# A minibinder against a bacterial CoA-binding protein

The target, a bacterial CoA-binding protein: MSDKRQRVVVVGASPNPERYSNRAMRMLLEHGHEAIPVHPAVAQIEGVPACKSLAEVSGPVDTATLYVSPIRSSAMQEELLKLKPQRVIFNPGAENPALRDALESADIKTIEACTLVMLRTKQF

The starting binder, 77 residues long: QIDKDDDGDGLFGKPEFRPVFNLLDRFVDLVLAVGDKKSPRYKSIYRSYRRRLRKLLRKEVDDEEAERILRILFKFP

This is the structural model for those sequences.
């Protein structure tokens, strides 16, 4: 049984294959999802053109998975609210309670979890 | 400071956390092979790996942060 294909934004995706967020890009693509990397300086990651910010992401987003520090994700709060993903995942080390509360107040579901574990255990 | 704070991959993007990630991968392999979450073997693997992951995390973060991270890592069936 295959999960439904999702449109996923990877915030803080890395071009470095040793990075957790790069492995997330690769695993999302391997699982048949559309993975849109967001990185302020890199032109593409894993063959996918990167958006410099969330404001460059067009169309509906099922999941935004966060790999950035709380300071950086707090600065993205309005962009995340405008993007209106169906859910936001805070990966380990990216937890941001104030942002979580703001997103949930706007009826955006949040999960504190490891994206790679969710993919491997078919919880994504 | 772009590559330190803004290019952060959370804690697990840092090289010093690679052993944590590798051990987590092995945990997932083992519990998927066991399958039954109620079995004594699953519970034994879970308890053993949670303790080992905590020990590795404590090399880099304090007790409170390690426990917060562990709760996130083990949030799956």
């Amino acid at each position: 049984m295959s999960d439904k294909r999702q449109r996923v934004v990877v915030v803080g995706a890395s071009p470095n294959p040793e990075r957790y967020s790069n492995r997330a890009m690769r695993m999302l693509l391997e699982h048949g999802h559309e993975a849109i990397p967001v990185h302020p300086a890199v032109a593409q990651i894993e063959g996918v053109p990167a958006c410099k910010s969330l404001a460059e992401v067009s169309g509906p987003v099922d999941t935004a998975t966060l790999y950035v520090s709380p300071i950086r994700s707090s600065a993205m709060q309005e962009e995340l609210l405008k993007l209106k993903p169906q859910r936001v995942i805070f990966n380990p080390g990216a937890e941001n309670p104030a942002l979580r509360d703001a997103l949930e107040s706007a009826d955006i579901k949040t999960i504190e979890a490891c994206t790679l574990v969710m993919l491997r255990t078919k919880q994504f | 400071q772009i590559d330190k704070d803004d290019d952060g991959d959370g804690l697990f993007g840092k090289p010093e956390f690679r052993p944590v990630f590798n051990l987590l991968d092995r945990f997932v392999d083992l519990v998927l092979a066991v399958g039954d979450k109620k079995s004594p073997r699953y519970k034994s693997i879970y308890r053993s790996y949670r303790r080992r992951l905590r020990k590795l995390l404590r090399k880099e973060v304090d007790d409170e942060e390690a426990e917060r991270i562990l709760r996130i890592l083990f949030k799956f069936p």

The site ran from the target's Arg19, Tyr20 and Arg23, across loops carrying Tyr67 and Pro92, to the stretch from Ile111 to Gln123. The binder covered it with an aspartate-rich loop, helix 1, helix 3 and a short tail. Every structure and outcome here was predicted by computer, and none was measured. Each round was compared with the baseline, the best design up to that point.

## The acidic loop and helix 3

Round 1, Asp6→Glu + Asp9→Met + Arg18→Gln, left predicted binding about the same, and the baseline stayed. The binder gave up salt bridges to target Arg72 and Glu18, plus hydrogen bonds to target Tyr20 and Ser21. New packing of its Leu11 on target Pro92 may have compensated.

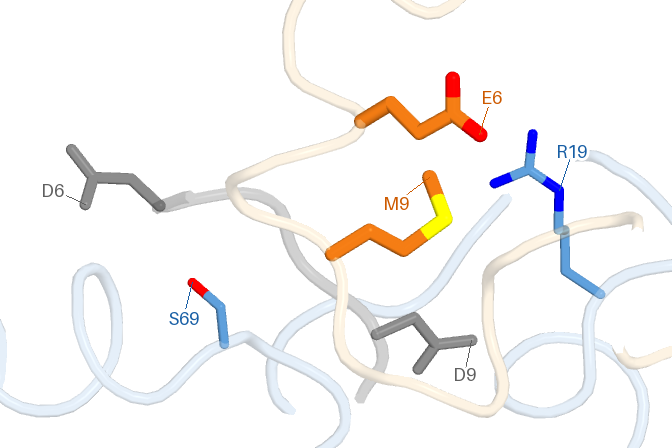
Asp9→Met and Asp6→Glu near target Arg19 and Ser69, with old side chains gray, new ones orange and target residues blue. In every panel, a dashed line is a polar contact in that particular model; only those that persist from model to model count as bonds in the text.

In round 2, Asp6→Gln also came out level in the prediction and was not kept. Glutamine found no steady partner, so the lost salt bridge to target Arg72 apparently mattered little.

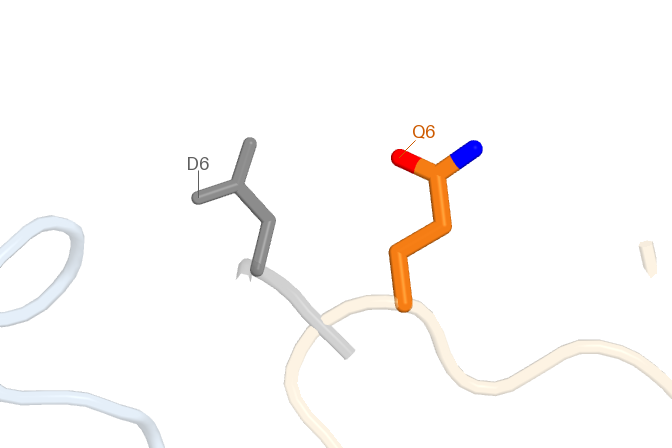
Asp6→Gln, with no target residue close enough to be drawn.

With Ile69→Thr in round 3, predicted binding was far stronger, and this became the baseline. Neither side chain touched the target steadily, so direct contacts did not explain the gain. The effect may have been indirect: binder Gly8 gained a backbone hydrogen bond to target Val68, Phe21 reached target Cys114, and Phe76 moved from target Val117 and Thr121 toward Ile111.

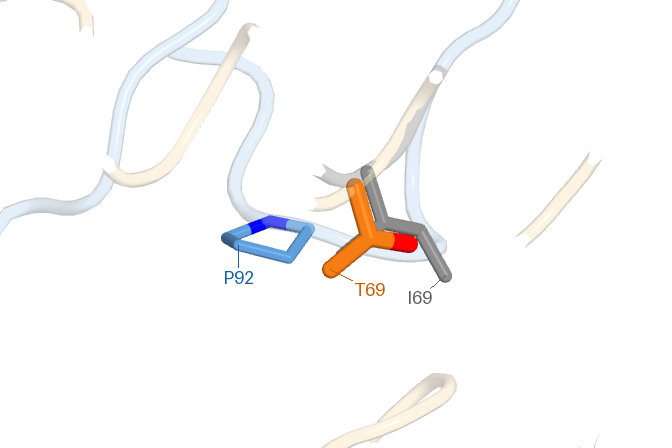
Ile69→Thr near target Pro92.

Round 4, Phe12→Pro, came out behind in the prediction and was dropped. Phenylalanine had rested on target Tyr20 and Pro92; proline held neither, and the binder shifted. Its short, rigid ring probably could not reach that surface and may have distorted the loop.

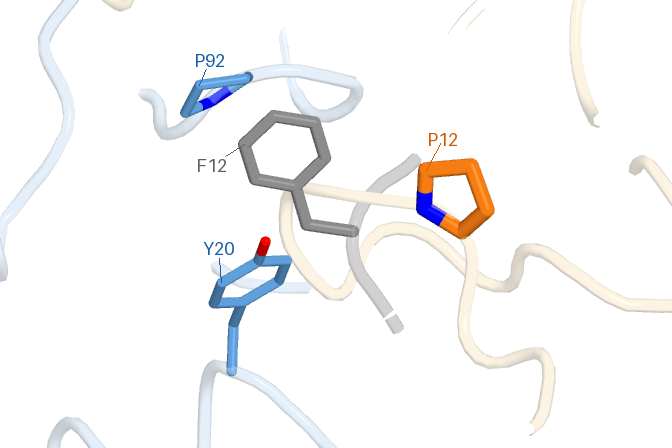
Phe12→Pro beside target Tyr20 and Pro92.

## Helix 1 and the flanking loops

Asp9→Thr + Asp25→Asn + Leu32→Met, in round 5, gave far weaker predicted binding and was discarded. Asp25 had formed salt bridges with target Arg23 and Arg120, whereas neutral asparagine kept only a hydrogen bond to Arg120. Thr9 lost target Arg19 and Ser21, while Met32 still lay against target Thr121. Removing two acids facing arginines was a plausible cause, though neither was tested alone here.

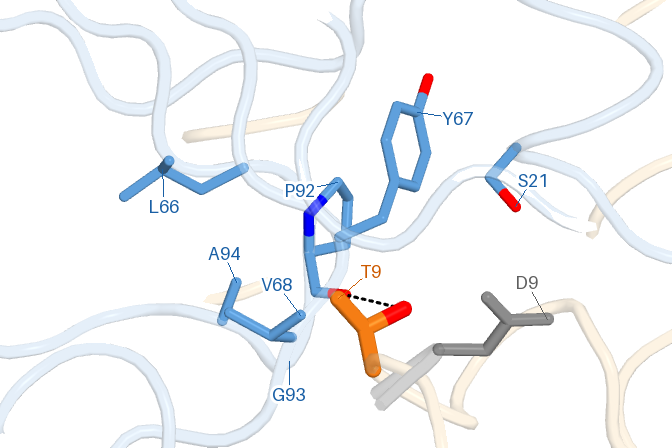
Asp9→Thr near target Ser21, Tyr67 and Pro92.

Round 6 combined Phe12→Tyr + Phe21→Leu + Phe76→Ala, was expected to be a weaker binder, and was set aside. Tyr12 preserved the old contacts, but Leu21 no longer reached target Cys114 or Leu116. Ala76 lost target Ile111, Ala113 and Met118, and the binder moved. Shrinking two aromatic side chains probably left too little nonpolar surface buried.

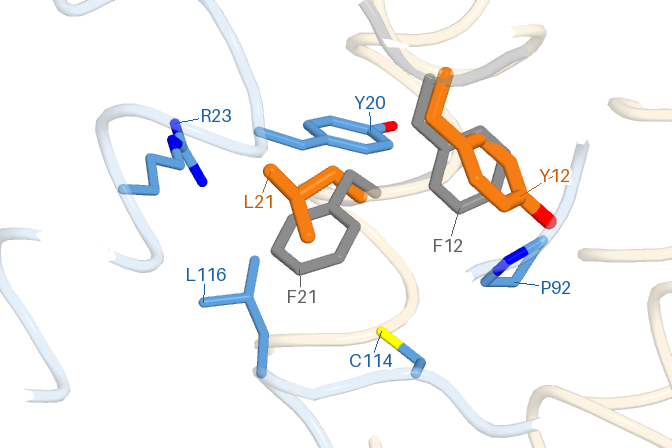
Phe21→Leu and Phe12→Tyr among target Tyr20, Arg23, Pro92, Cys114 and Leu116.

In round 7, Gly8→Leu + Arg68→His + Lys75→His fell behind in the prediction, leaving the baseline in place. Leu8 touched target Gly12, His39 and Arg72 but lost glycine's backbone bond to target Val68. His68 replaced a salt bridge to target Glu95 with hydrogen bonds, and His75 only grazed target Ile111. Binder Phe76 also lost much of its packing, so the cost could have had several sources.

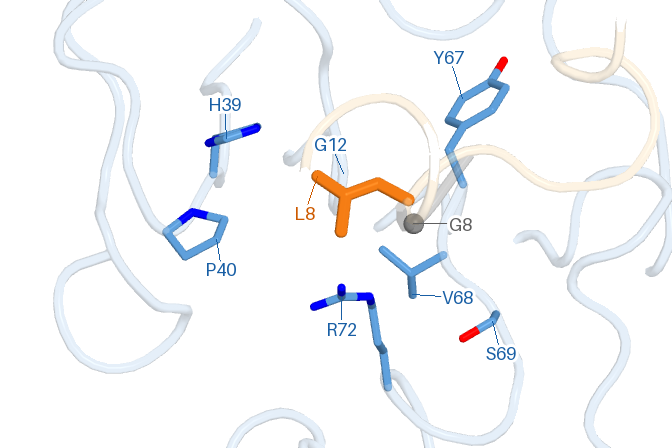
Gly8→Leu near target Gly12, His39, Val68 and Arg72.

Predicted binding was stronger in round 8, with Asp7→Thr + Phe12→Gln + Ile72→Thr, and all three were carried forward. Thr7 settled against target His39 and Pro40, and Gln12 kept target Tyr20 while exchanging Pro92 for Tyr67. Thr72 retained most of isoleucine's packing and added a hydrogen bond to target Glu95. A hydroxyl plausibly suited that acidic neighbor, although the credit could not be divided.

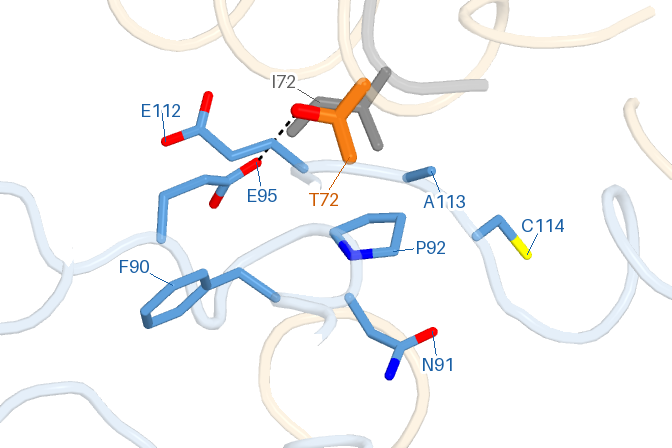
Ile72→Thr among target Pro92, Glu95, Glu112 and Ala113.

## The tail and the loop near target Arg19

Round 9, Asp9→Met + Gln12→Met + Lys75→Arg, weakened predicted binding and was not retained. Met9 touched target Arg19 but lost the backbone bond to Tyr67, and Met12 swapped target Tyr67 for Pro92. Arg75 added a hydrogen bond to target Gln123. That gain may have been outweighed by the loop loosening around Tyr67.

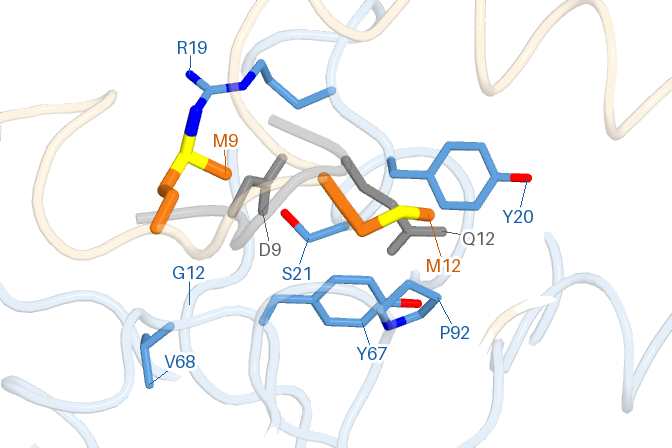
Asp9→Met and Gln12→Met near target Arg19, Tyr20, Tyr67 and Pro92.

Pro77→Leu came out ahead in the prediction in round 10 and joined the baseline. Both residues lay against target Val117, but the longer, more flexible leucine perhaps fitted that nonpolar surface better. Elsewhere, binder Asp25 traded a backbone hydrogen bond with target Arg120 for a hydrogen bond to Tyr20.

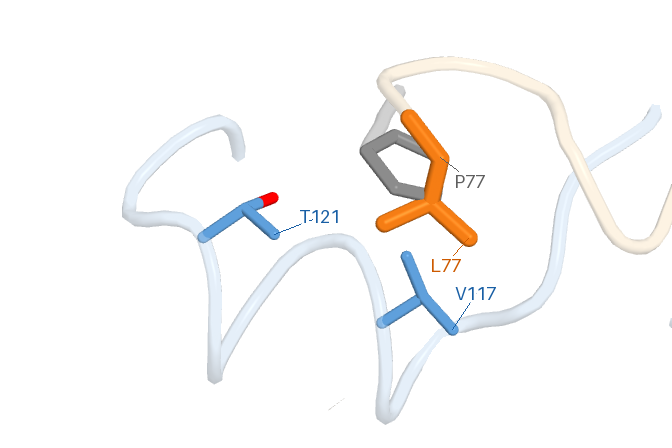
Pro77→Leu beside target Val117 and Thr121.

Round 11 returned to Asp6→Gln, which made no real difference to predicted binding and was left out. Aspartate had only brushed target Arg72. Gln6 now contacted target His39 and binder Asp5 paired with Arg72, while Thr7 lost target Pro40. This end of the loop seemed able to change partners at little cost.

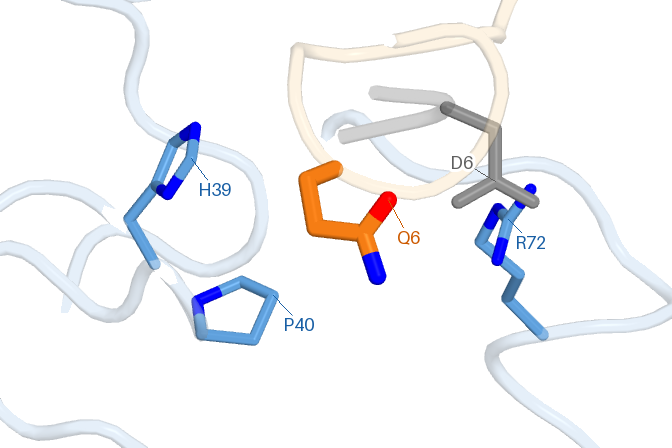
Asp6→Gln near target His39, Pro40 and Arg72.

Round 12, Asp9→Tyr + Leu32→Tyr + Leu73→Ala, produced an expected weaker binder and was abandoned. Tyr9 left aspartate's hydrogen bonds with target Ser69 for a position by Gly12, Ala13, Ser14 and His39. Tyr32 moved from target Thr121 to Arg120, and the smaller Ala73 still touched target Pro92. The binder shifted and its Asp25 lost the salt bridge to Arg120, perhaps to make room for the new rings.

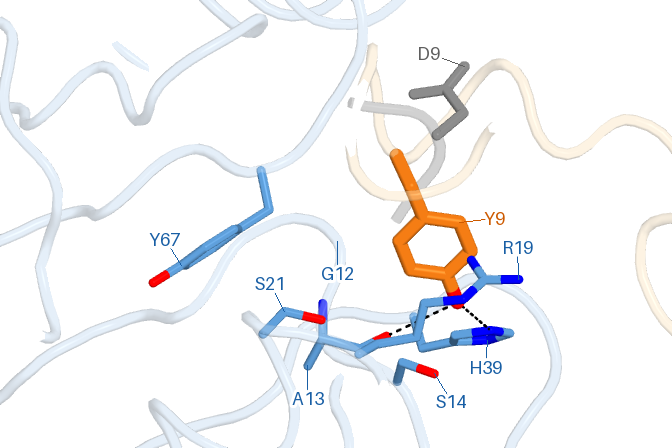
Asp9→Tyr near target Gly12, Ala13, Ser14 and His39.

For Asp9→Glu, in round 13, predicted binding held steady, as did the baseline. The longer acid released target Ser69, formed a salt bridge with Arg19, and hydrogen-bonded to target Ser14 and Ser21. It looked like an even exchange of polar contacts.

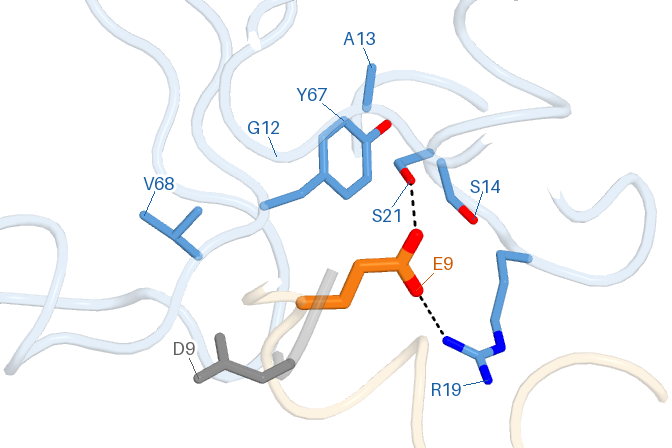
Asp9→Glu near target Ser14, Arg19 and Ser21.

## Helix 1 between target Tyr20 and Thr121

Phe21→Leu + Asp25→Leu + Leu77→His came out far behind in the prediction in round 14 and was dropped. Leu25 could only pack on target Arg120, forfeiting salt bridges to it and Arg23 and the hydrogen bond to Tyr20. Leu21 exchanged target Pro92 for Arg23 and Leu116, and His77 scarcely met target Val117. As in round 5, a large loss accompanied removal of the charge at binder position 25, again alongside other mutations.

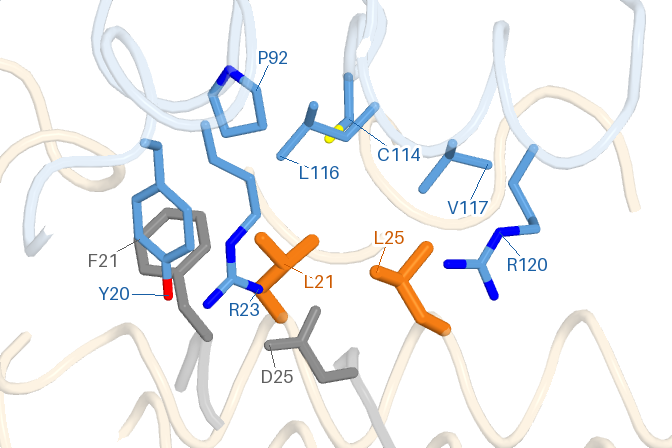
Asp25→Leu and Phe21→Leu near target Tyr20, Arg23, Pro92 and Arg120.

Round 15, Asp9→Glu + Leu24→Tyr + Lys75→Arg, was expected to be a stronger binder and became the baseline. Glu9 paired with target Arg19, and Arg75 stayed on target Ala113. Where Leu24 had grazed target Val117, tyrosine packed on Cys114. The binder's loop gained hydrogen bonds to the backbone of target Ser69, Pro92 and Gly93, though its Asp25 lost the bridge to Arg120. Since Glu9 alone had changed little, Tyr24 was an attractive explanation, but it was never isolated.

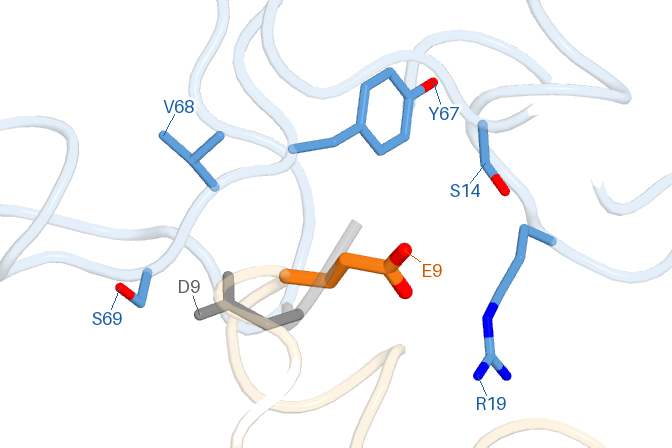
Asp9→Glu near target Ser14, Arg19 and Ser69.

With Glu9→Asp + Gln12→Ala + Asp25→Ala in round 16, predicted binding was weaker, and the baseline stood. Asp9 replaced the salt bridge to target Arg19 with backbone contacts. Ala12 kept target Tyr20 but lost Tyr67 and Pro92, while Ala25 gave up its bonds to target Tyr20 and Arg23. Because the two acids at position 9 had performed alike, the alanines were the likelier cause.

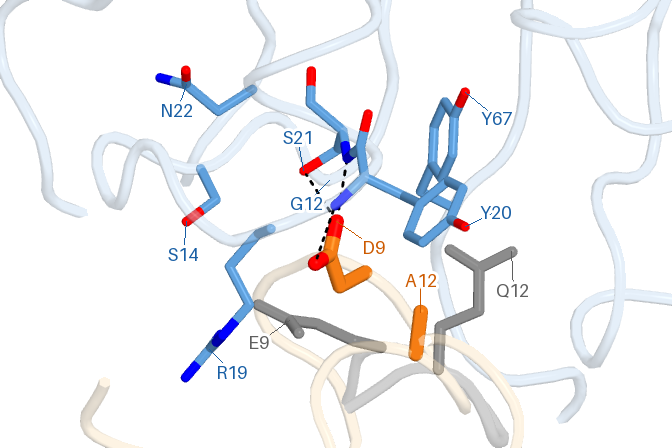
Glu9→Asp and Gln12→Ala near target Arg19, Tyr20, Ser21 and Tyr67.

Val28→Trp, in round 17, made predicted binding far weaker and was not kept. Tryptophan retained target Val117 and added Thr121, but binder Leu77 came off Val117, Leu32 off target Arg120, and Arg68 off target Pro97. The bulky ring probably wedged its neighbors away from the surface.

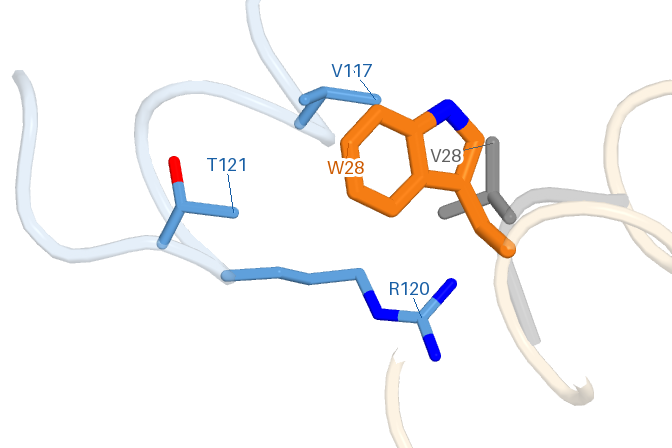
Val28→Trp beside target Val117, Arg120 and Thr121.

## What the target wants

The best design came from round 15, with a confidently modelled interface and far stronger predicted binding than the start.

Its sequence: QIDKDDTGEGLQGKPEFRPVFNLYDRFVDLVLAVGDKKSPRYKSIYRSYRRRLRKLLRKEVDDEEAERTLRTLFRFL

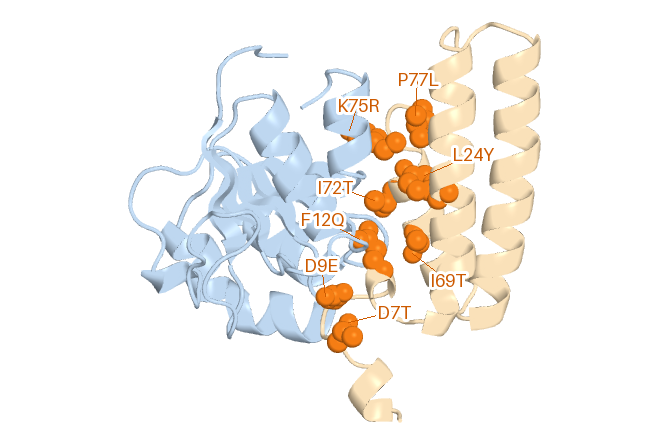
The final complex, with the target pale blue, the binder pale orange and side chains that differ from the start as orange spheres.

The predictions favored acids opposite the target's arginines: binder Asp25 at Arg23, with Asp29 at Arg120 present throughout, and aspartate or glutamate at position 9 near Arg19. In the binder's loop, they favored a residue 12 long enough to span target Tyr20 and a neighboring loop, as glutamine did. Position 6 was tolerant.

The nonpolar contacts in the best prediction came from binder Phe21 on target Tyr20 and Pro92, Tyr24 on Cys114, Phe76 on Ala113 and Met118, and Val28 and Leu77 on Val117. Helix 3 did best with Thr69, away from direct contact, and with Thr72 and Arg68 beside target Glu95.

The clearest things to avoid, each from a single mutation, were proline at binder position 12 and tryptophan at 28. Combined mutations suggested that the predictions also favored keeping Gly8, the charge at 25, and the aromatic rings at 21 and 76.